User: How can a small helical protein grip a surface where oily side chains sit among charged ones and exposed backbone? The target is a thioredoxin-dependent peroxiredoxin from Sphingomonas.

Target sequence: MTESVRAALGALQDERDHSWTPTQLDLNASQRRELIIGFDRSRAIKIGDPMPSFALEAVDGTTIRLNDLISTGPAVLIFFRFAGCPACNVALPVYQRALWPTLRDLGVPLVAISPQISSKLLEIRQRHTLDFTIATDRDNHLARQFGITFEANSATQQAATIPLGEVTGTGTWELPFPTVLVIDQTGVVAWMEVTPDWMKRTEANAIIDAVRSITMKV

Starting minibinder: SEEEEELNAAVVAQLEFFDPRTILELMPEFRRRFEAKYGSGEEGRVRLRTFVERLEAYAREQLERRRR

Structure prediction before any mutation:
Amino acid sequence: MTESVRAALGALQDERDHSWTPTQLDLNASQRRELIIGFDRSRAIKIGDPMPSFALEAVDGTTIRLNDLISTGPAVLIFFRFAGCPACNVALPVYQRALWPTLRDLGVPLVAISPQISSKLLEIRQRHTLDFTIATDRDNHLARQFGITFEANSATQQAATIPLGEVTGTGTWELPFPTVLVIDQTGVVAWMEVTPDWMKRTEANAIIDAVRSITMKV
Amino acid sequence: SEEEEELNAAVVAQLEFFDPRTILELMPEFRRRFEAKYGSGEEGRVRLRTFVERLEAYAREQLERRRR
């Protein structure tokens, strides 16, 4: 039985349903609904698109290059919001348990990517003892190219006690939608999912199935 | 009560943005910013203490529930 990210995020939502005021539930749901409606799939990265060349800084100081990732087979990229995000702190540990062991055994690299500066991003790796690569997408450079970024609405920004850009070290509210890309050995997007509702992230078994479908064809 | 609901709403707004572990790590900054916004008068200090204590208690309870 593969552990479900959506079941784990559902448990987080159930806790909020029992402990948050109706106003707080409405604020959160309204923000997520606005993101779903506003996401422009026609301008976002798609299956069949070639990946741009990139170099990302991993939290361990190494440089992550596309050509190295796909040198022997497919690679998996997971865009997430930031180290302090509640949903990220639920989803990434599930990926550590339910996704990473399979990808590692298949020889498939897994890189989790956030715009948060590297020194602050290290915290989520250490907090959950994550074994896969965590890297910084400086200035949302890659995520912007992919058309998968958003900024929190003004109501959300006004409710925050600490501006998000101070927490992330970026100086902005801009974040990626949670996004999974499976890149084949030729550098083409073979499978992908964007989840503009950050409480509905991609299931580990869907990623594994996508990877296996690509490797079985070869 | 209305006052209790208002303080609870302010507390849970921070839980929307930040994981409980992150909240506990940022508690000194939450304190500084709350105090700067609402002043250092006696009423402001009472609201500050209540906000901080409830925010911390919420965060710790969330972590305890996850361990069980």
């Amino acid at each position: 039985m593969t552990e479900s990210v959506r079941a784990a995020l559902g448990a987080l939502q159930d806790e909020r349903d029992h402990s948050w005021t109706p106003t707080q539930l409405d604020l959160n749901a309204s923000q997520r609904r606005e993101l779903i409606i506003g996401f422009d799939r026609s301008r976002a990265i798609k299956i069949g698109d070639p990946m741009p060349s990139f170099a990302l800084e991993a939290v361990d100081g190494t440089t992550i290059r596309l050509n190295d990732l796909i040198s022997t087979g497919p690679a998996v990229l997971i865009f997430f919001r930031f180290a302090g995000c509640p949903a990220c702190n639920v989803a990434l540990p599930v990926y550590q348990r339910a996704l990473w062991p399979t990808l590692r055994d298949l020889g498939v690299p897994l890189v989790a990517i956030s715009p948060q500066i590297s020194s602050k991003l290290l915290e989520i790796r250490q907090r959950h003892t994550l074994d896969f690569t965590i890297a910084t997408d400086r200035d949302n450079h890659l995520a912007r190219q992919f058309g998968i970024t958003f900024e929190a609405n003004s109501a959300t920004q006004q409710a925050a006690t600490i501006p998000l850009g101070e927490v992330t070290g970026t100086g902005t509210w801009e974040l990626p939608f949670p996004t999974v890309l499976v890149i084949d050995q030729t550098g083409v997007v073979a499978w992908m999912e964007v989840t503009p509702d950050w409480m509905k992230r991609t299931e580990a078994n869907a990623i594994i199935d996508a990877v296996r479908s690509i490797t079985m064809k070869v | 009560s209305e006052e209790e609901e208002e303080l609870n709403a302010a507390v849970v707004a921070q839980l929307e943005f930040f994981d409980p572990r992150t909240i506990l790590e940022l508690m000194p900054e939450f304190r500084r910013r709350f105090e700067a916004k609402y002043g250092s008068g006696e009423e402001g200090r009472v609201r500050l203490r209540t906000f901080v204590e409830r925010l911390e208690a919420y965060a710790r309870e969330q972590l305890e529930r996850r361990r069980r």

Advisor: It has to cover the oily patches without stranding polar groups. All structures and effects here come from a prediction model, and real binding may differ. Each variant is compared with the template, the best design so far.

User: Binder Asn8, in helix 1, grazes the target's Thr21. Does binding get worse or better with the asparagine 8 to leucine variant?

Advisor: Most likely neither, going by the prediction. Leucine rests against the target's Thr23 and Gln24, but covering these polar residues seems to earn little. Asn8 stays.

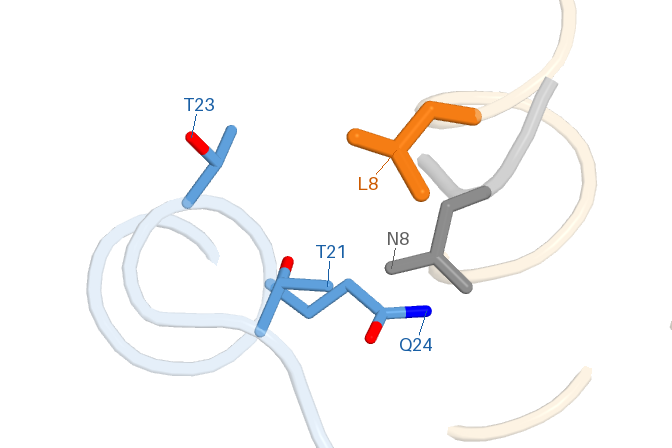
Asparagine 8 (gray) to leucine (orange), with target Thr21, Thr23 and Gln24 (blue). Here and below, any dashes link polar atoms that lie close in one sampled model; the text follows the consensus of the predictions, so the two can differ.

User: Ser40, in a binder loop, has no steady target contact. Would you keep or drop serine 40 to arginine?

Advisor: Keep it; predicted binding improves, and this becomes the template. Arginine has no steady partner either, so the contacts don't explain the gain.

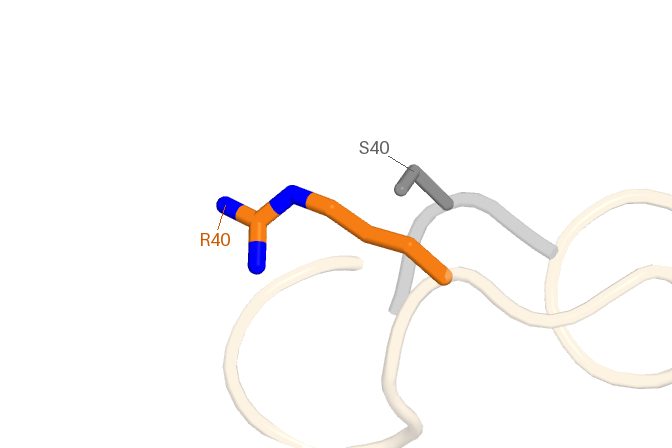
Serine 40 to arginine, with no target residue close enough to draw.

User: Phe51, in binder helix 3, brushes target Thr161. Does phenylalanine 51 to tyrosine improve on the template?

Advisor: No, predicted binding is on a par, so Phe51 stays. The hydroxyl hydrogen-bonds to Thr161, perhaps only replacing a bond to water.

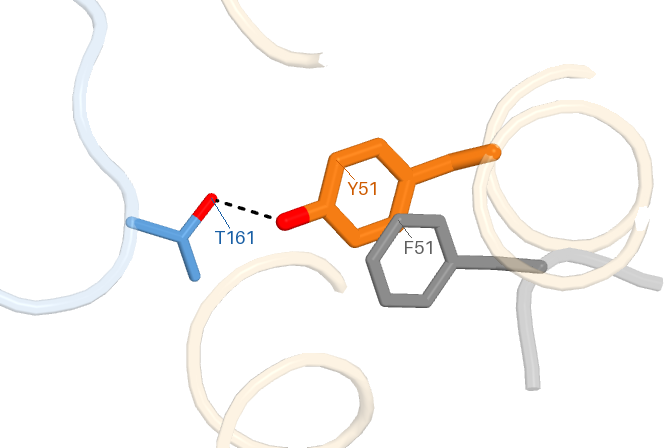
Phenylalanine 51 to tyrosine, with target Thr161.

User: Gln14, in binder helix 1, lightly touches the target from Ala159 to Ile162. Is glutamine 14 to arginine better or worse?

Advisor: Much worse, most likely. Arginine lies against Thr161 and hydrogen-bonds to it, but this uncharged stretch may accommodate a long, charged side chain poorly.

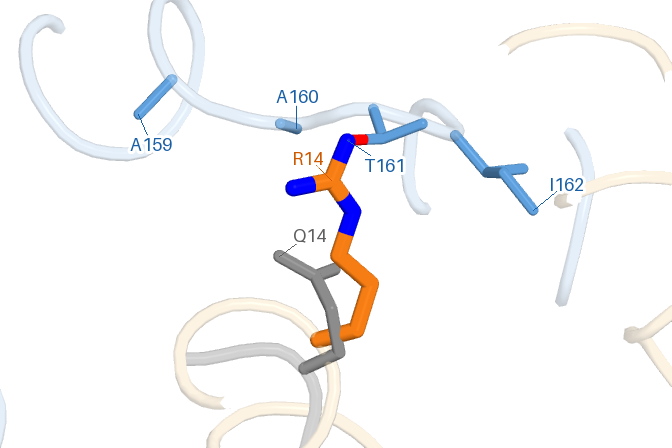
Glutamine 14 to arginine, with target Ala159 through Ile162.

User: Arg33, in binder helix 2, meets target Thr161 and forms a salt bridge with Glu166. Keep or drop arginine 33 to histidine?

Advisor: Keep it as the new template; modelled binding improves. Histidine nestles against Thr161, Ile162, Pro163 and Glu166, hydrogen-bonding to the last, while binder Arg32 takes over the salt bridge. The compact ring probably fits this surface more closely.

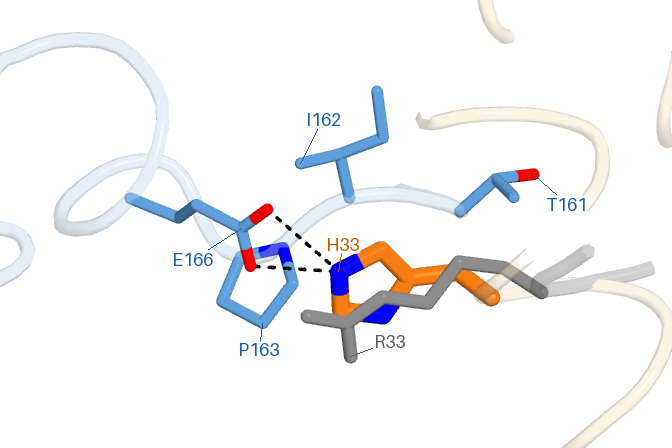
Arginine 33 to histidine, with target Thr161, Ile162, Pro163 and Glu166.

User: Arg21, in binder helix 2, lies against target Arg127, positive beside positive. Does arginine 21 to tyrosine improve binding?

Advisor: No, predicted binding declines. Tyrosine still touches Arg127 and removes the like-charge pairing, so the contacts offer no clear cause.

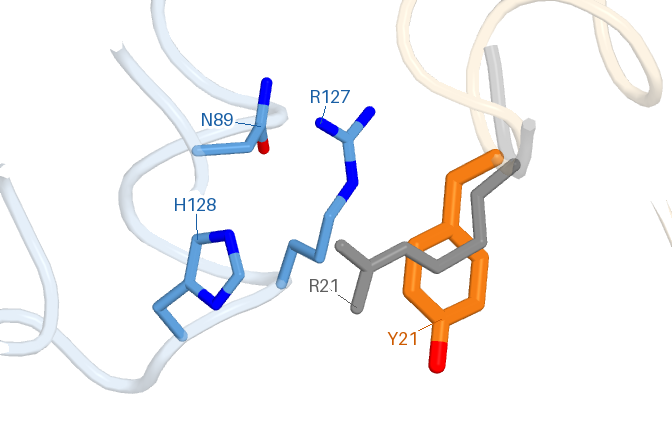
Arginine 21 to tyrosine, with target Asn89, Arg127 and His128.

User: And arginine 21 to glutamine, beside that same Arg127: better or worse?

Advisor: Most likely neither, so Arg21 stays. Glutamine also touches Arg127. Neither neutral replacement helps, suggesting that the repulsion costs little and that a flexible side chain suits this spot better than a ring.

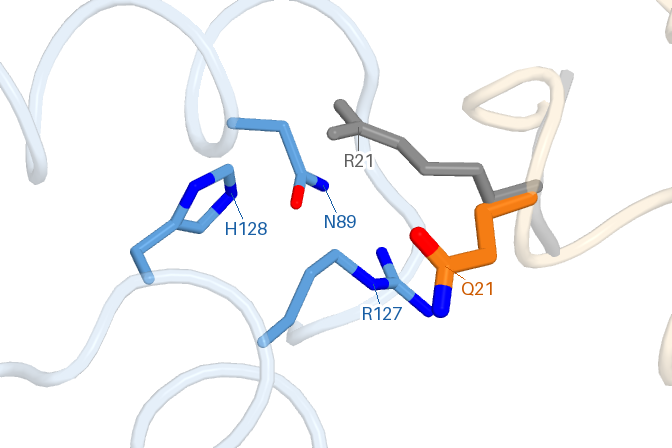
Arginine 21 to glutamine, with target Asn89, Arg127 and His128.

User: In the current template, binder Gln14 hydrogen-bonds to target Thr161 and to the backbone of Ala159 and Thr161. Keep or drop glutamine 14 to methionine?

Advisor: Either way; expected binding doesn't shift, and Gln14 stays. Methionine leans on Thr161 without those bonds, and the binder repositions, its Asn8 gaining contact with target Thr23 and Gln24. The bonds seem replaceable, at least by an uncharged residue.

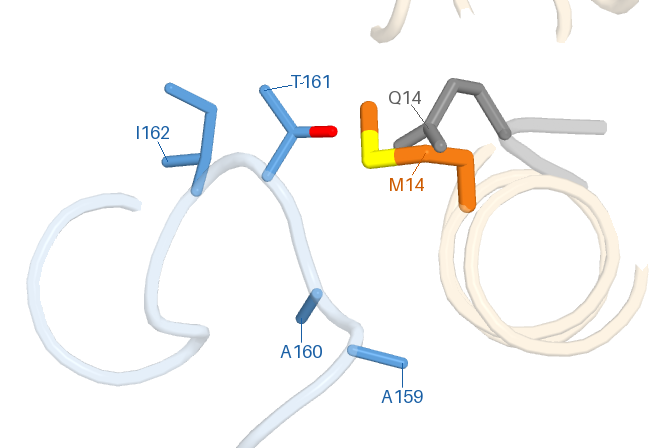
Glutamine 14 to methionine, with target Ala159 through Ile162.

User: Phe17, in binder helix 1, sits against target Thr156, Ala159, Ala160 and Trp173. Does phenylalanine 17 to asparagine beat the template?

Advisor: No, modelled binding declines. Asparagine only skims target Phe82 and Gly84 through Pro86, and binder Gln14 loses its bond to Ala159. A small amide probably cannot cover the largely nonpolar patch.

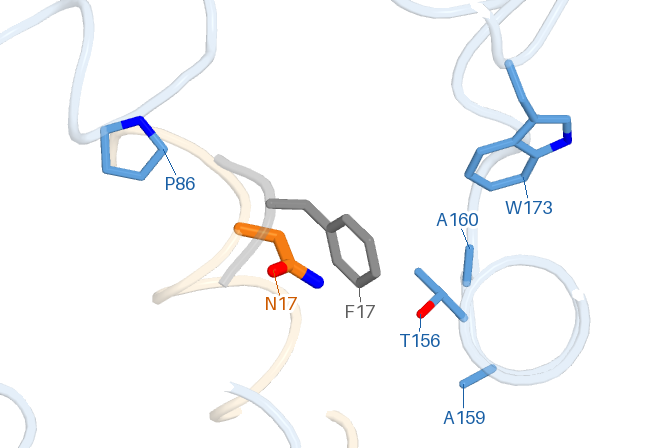
Phenylalanine 17 to asparagine, with target Pro86, Thr156, Ala159, Ala160 and Trp173.

User: Starting from the same contacts, is phenylalanine 17 to leucine better or worse?

Advisor: Much better, most likely, and it becomes the template. Leucine settles on just Ala160, while binder Glu16 gains contacts with target Arg16 and Leu25, and binder Arg65 with target Ser19. A smaller side chain that is still oily may let the whole binder seat better.

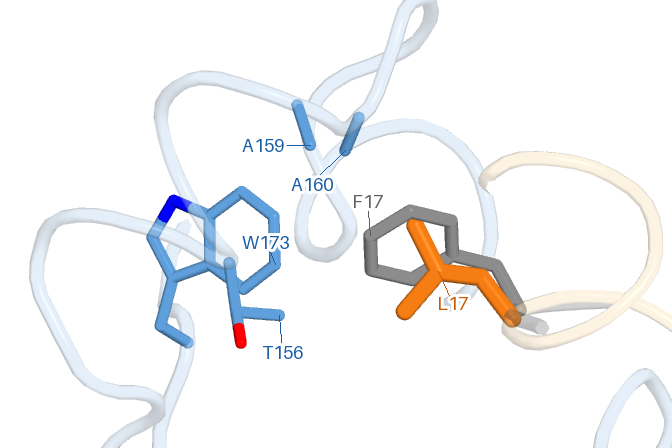
Phenylalanine 17 to leucine, with target Thr156, Ala159, Ala160 and Trp173.

User: Binder Glu16, in helix 1, now touches target Leu25 and Asn28 and has a backbone hydrogen bond with Arg16. Keep or drop glutamate 16 to tyrosine?

Advisor: Drop it; predicted binding suffers badly. The model cannot place this variant reliably, so crowding by the ring is only a guess.

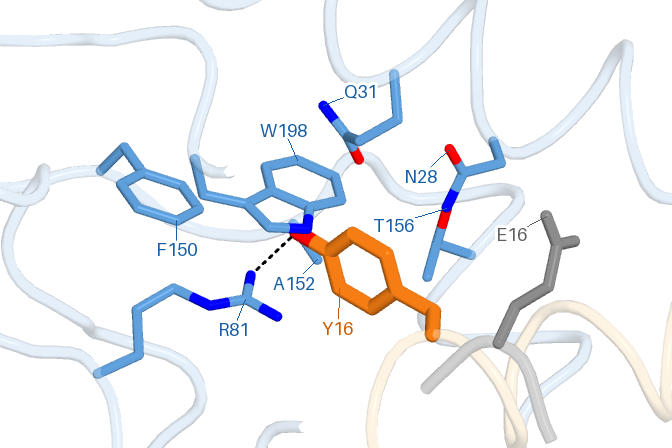
Glutamate 16 to tyrosine, with target residues including Asn28, Gln31 and Trp198.

User: Arg65, in binder helix 3, hydrogen-bonds to target Ser19. Is arginine 65 to methionine an improvement?

Advisor: No, computed binding is level, so Arg65 stays. Methionine rests on target Glu15 instead, suggesting that the serine bond adds little.

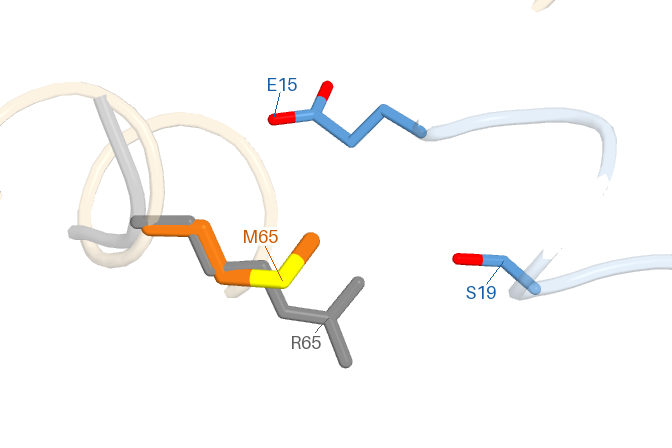
Arginine 65 to methionine, with target Glu15 and Ser19.

User: Leu26, in binder helix 2, contacts target Ile162 and Val167. Is leucine 26 to glutamate better or worse?

Advisor: Worse, most likely. Glutamate touches the same pair, but the binder shifts and its Gln14 loses its hydrogen bonds. Holding a charge against two oily side chains is probably costly.

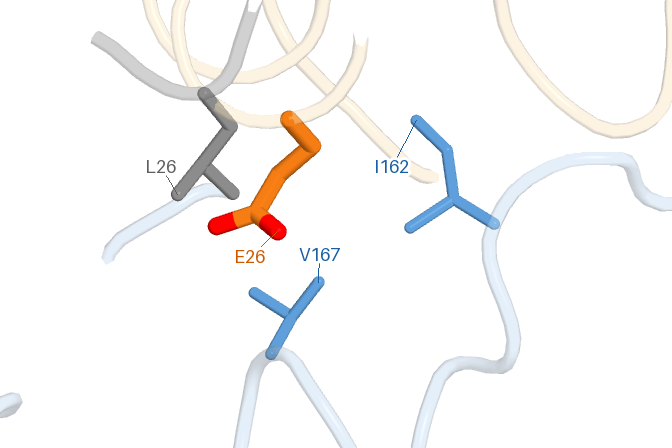
Leucine 26 to glutamate, with target Ile162 and Val167.

User: Back at binder Arg65 and its bond to target Ser19, would you keep arginine 65 to valine?

Advisor: Either way; predicted binding holds steady, and the template stands. Like methionine, valine touches target Glu15. This position near the binder's end appears tolerant.

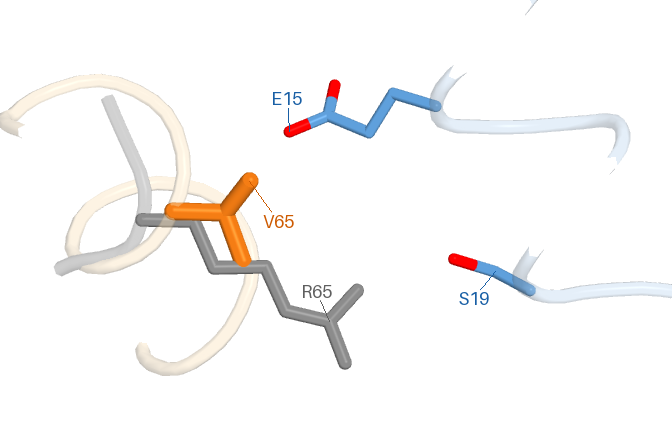
Arginine 65 to valine, with target Glu15 and Ser19.

User: Thr22, in binder helix 2, sits on target Gly84 and hydrogen-bonds to Glu123 and Arg127. Does threonine 22 to histidine improve on the template?

Advisor: No, expected binding falls sharply. Histidine keeps the Gly84 contact but neither bond, and binder Asp19 loses its salt bridge to Arg127. The ring is probably too large for this polar network.

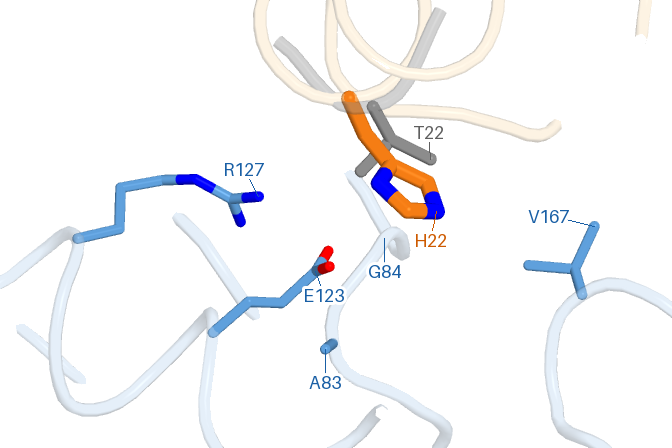
Threonine 22 to histidine, with target Gly84, Glu123 and Arg127.

User: Asp19, in the binder loop after helix 1, makes that salt bridge, touches target Asn89 and bonds backbone to backbone with Gly84. Is aspartate 19 to tyrosine better or worse?

Advisor: Worse, most likely. Tyrosine preserves the backbone bond and lies against Gly84, Pro86, Asn89 and Arg127, but the added contact apparently cannot replace the charge pairing.

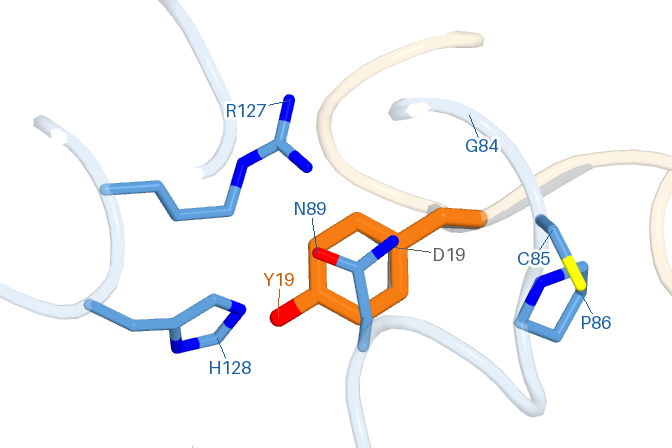
Aspartate 19 to tyrosine, with target Gly84, Pro86, Asn89 and Arg127.

User: Phe18, in the same binder loop, presses on target Phe82 and Val167. Keep or drop phenylalanine 18 to tyrosine?

Advisor: Drop it; modelled binding suffers. Tyrosine retains both contacts and hydrogen-bonds to the backbone of Ile162, but binder Leu15 loses target Trp20, and binder Glu16 loses Arg16 and Leu25. Making room for the hydroxyl may unseat helix 1.

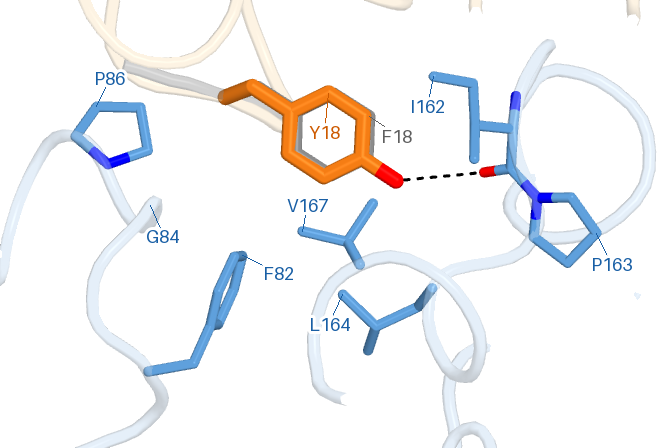
Phenylalanine 18 to tyrosine, with target Phe82, Ile162 and Val167.

User: Which design comes out best?

Advisor: The one combining serine 40 to arginine, arginine 33 to histidine and phenylalanine 17 to leucine. It is predicted to bind far better than the start, with a confidently modelled interface.

Final sequence: SEEEEELNAAVVAQLELFDPRTILELMPEFRRHFEAKYGRGEEGRVRLRTFVERLEAYAREQLERRRR

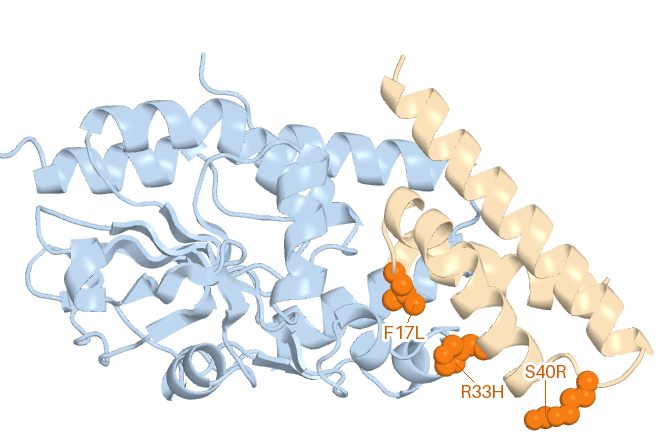
The final complex, with the target pale blue, the binder pale orange and the mutated side chains as orange spheres.

User: What does this target want from a binder?

Advisor: The predictions favor nonpolar side chains of the right size: binder Leu17 on target Ala160, Phe18 on Phe82 and Val167, and Leu26 on Ile162 and Val167. Beside these, they favor small polar residues, with binder Asp19 and Thr22 engaging target Arg127, and binder His33 fitting against the stretch from Thr161 to Glu166. Binder Glu16 is worth retaining, as is Arg40, though its benefit is unexplained. Positions 8, 51 and 65 tolerate the changes tried.

The predictions disfavor arginine at binder position 14, asparagine at 17, glutamate at 26, a hydroxyl on the ring at 18, and aromatic replacements at 16, 19, 21 and 22. An extra contact or hydrogen bond is no guarantee of a gain, so judge each mutation by how the whole binder sits.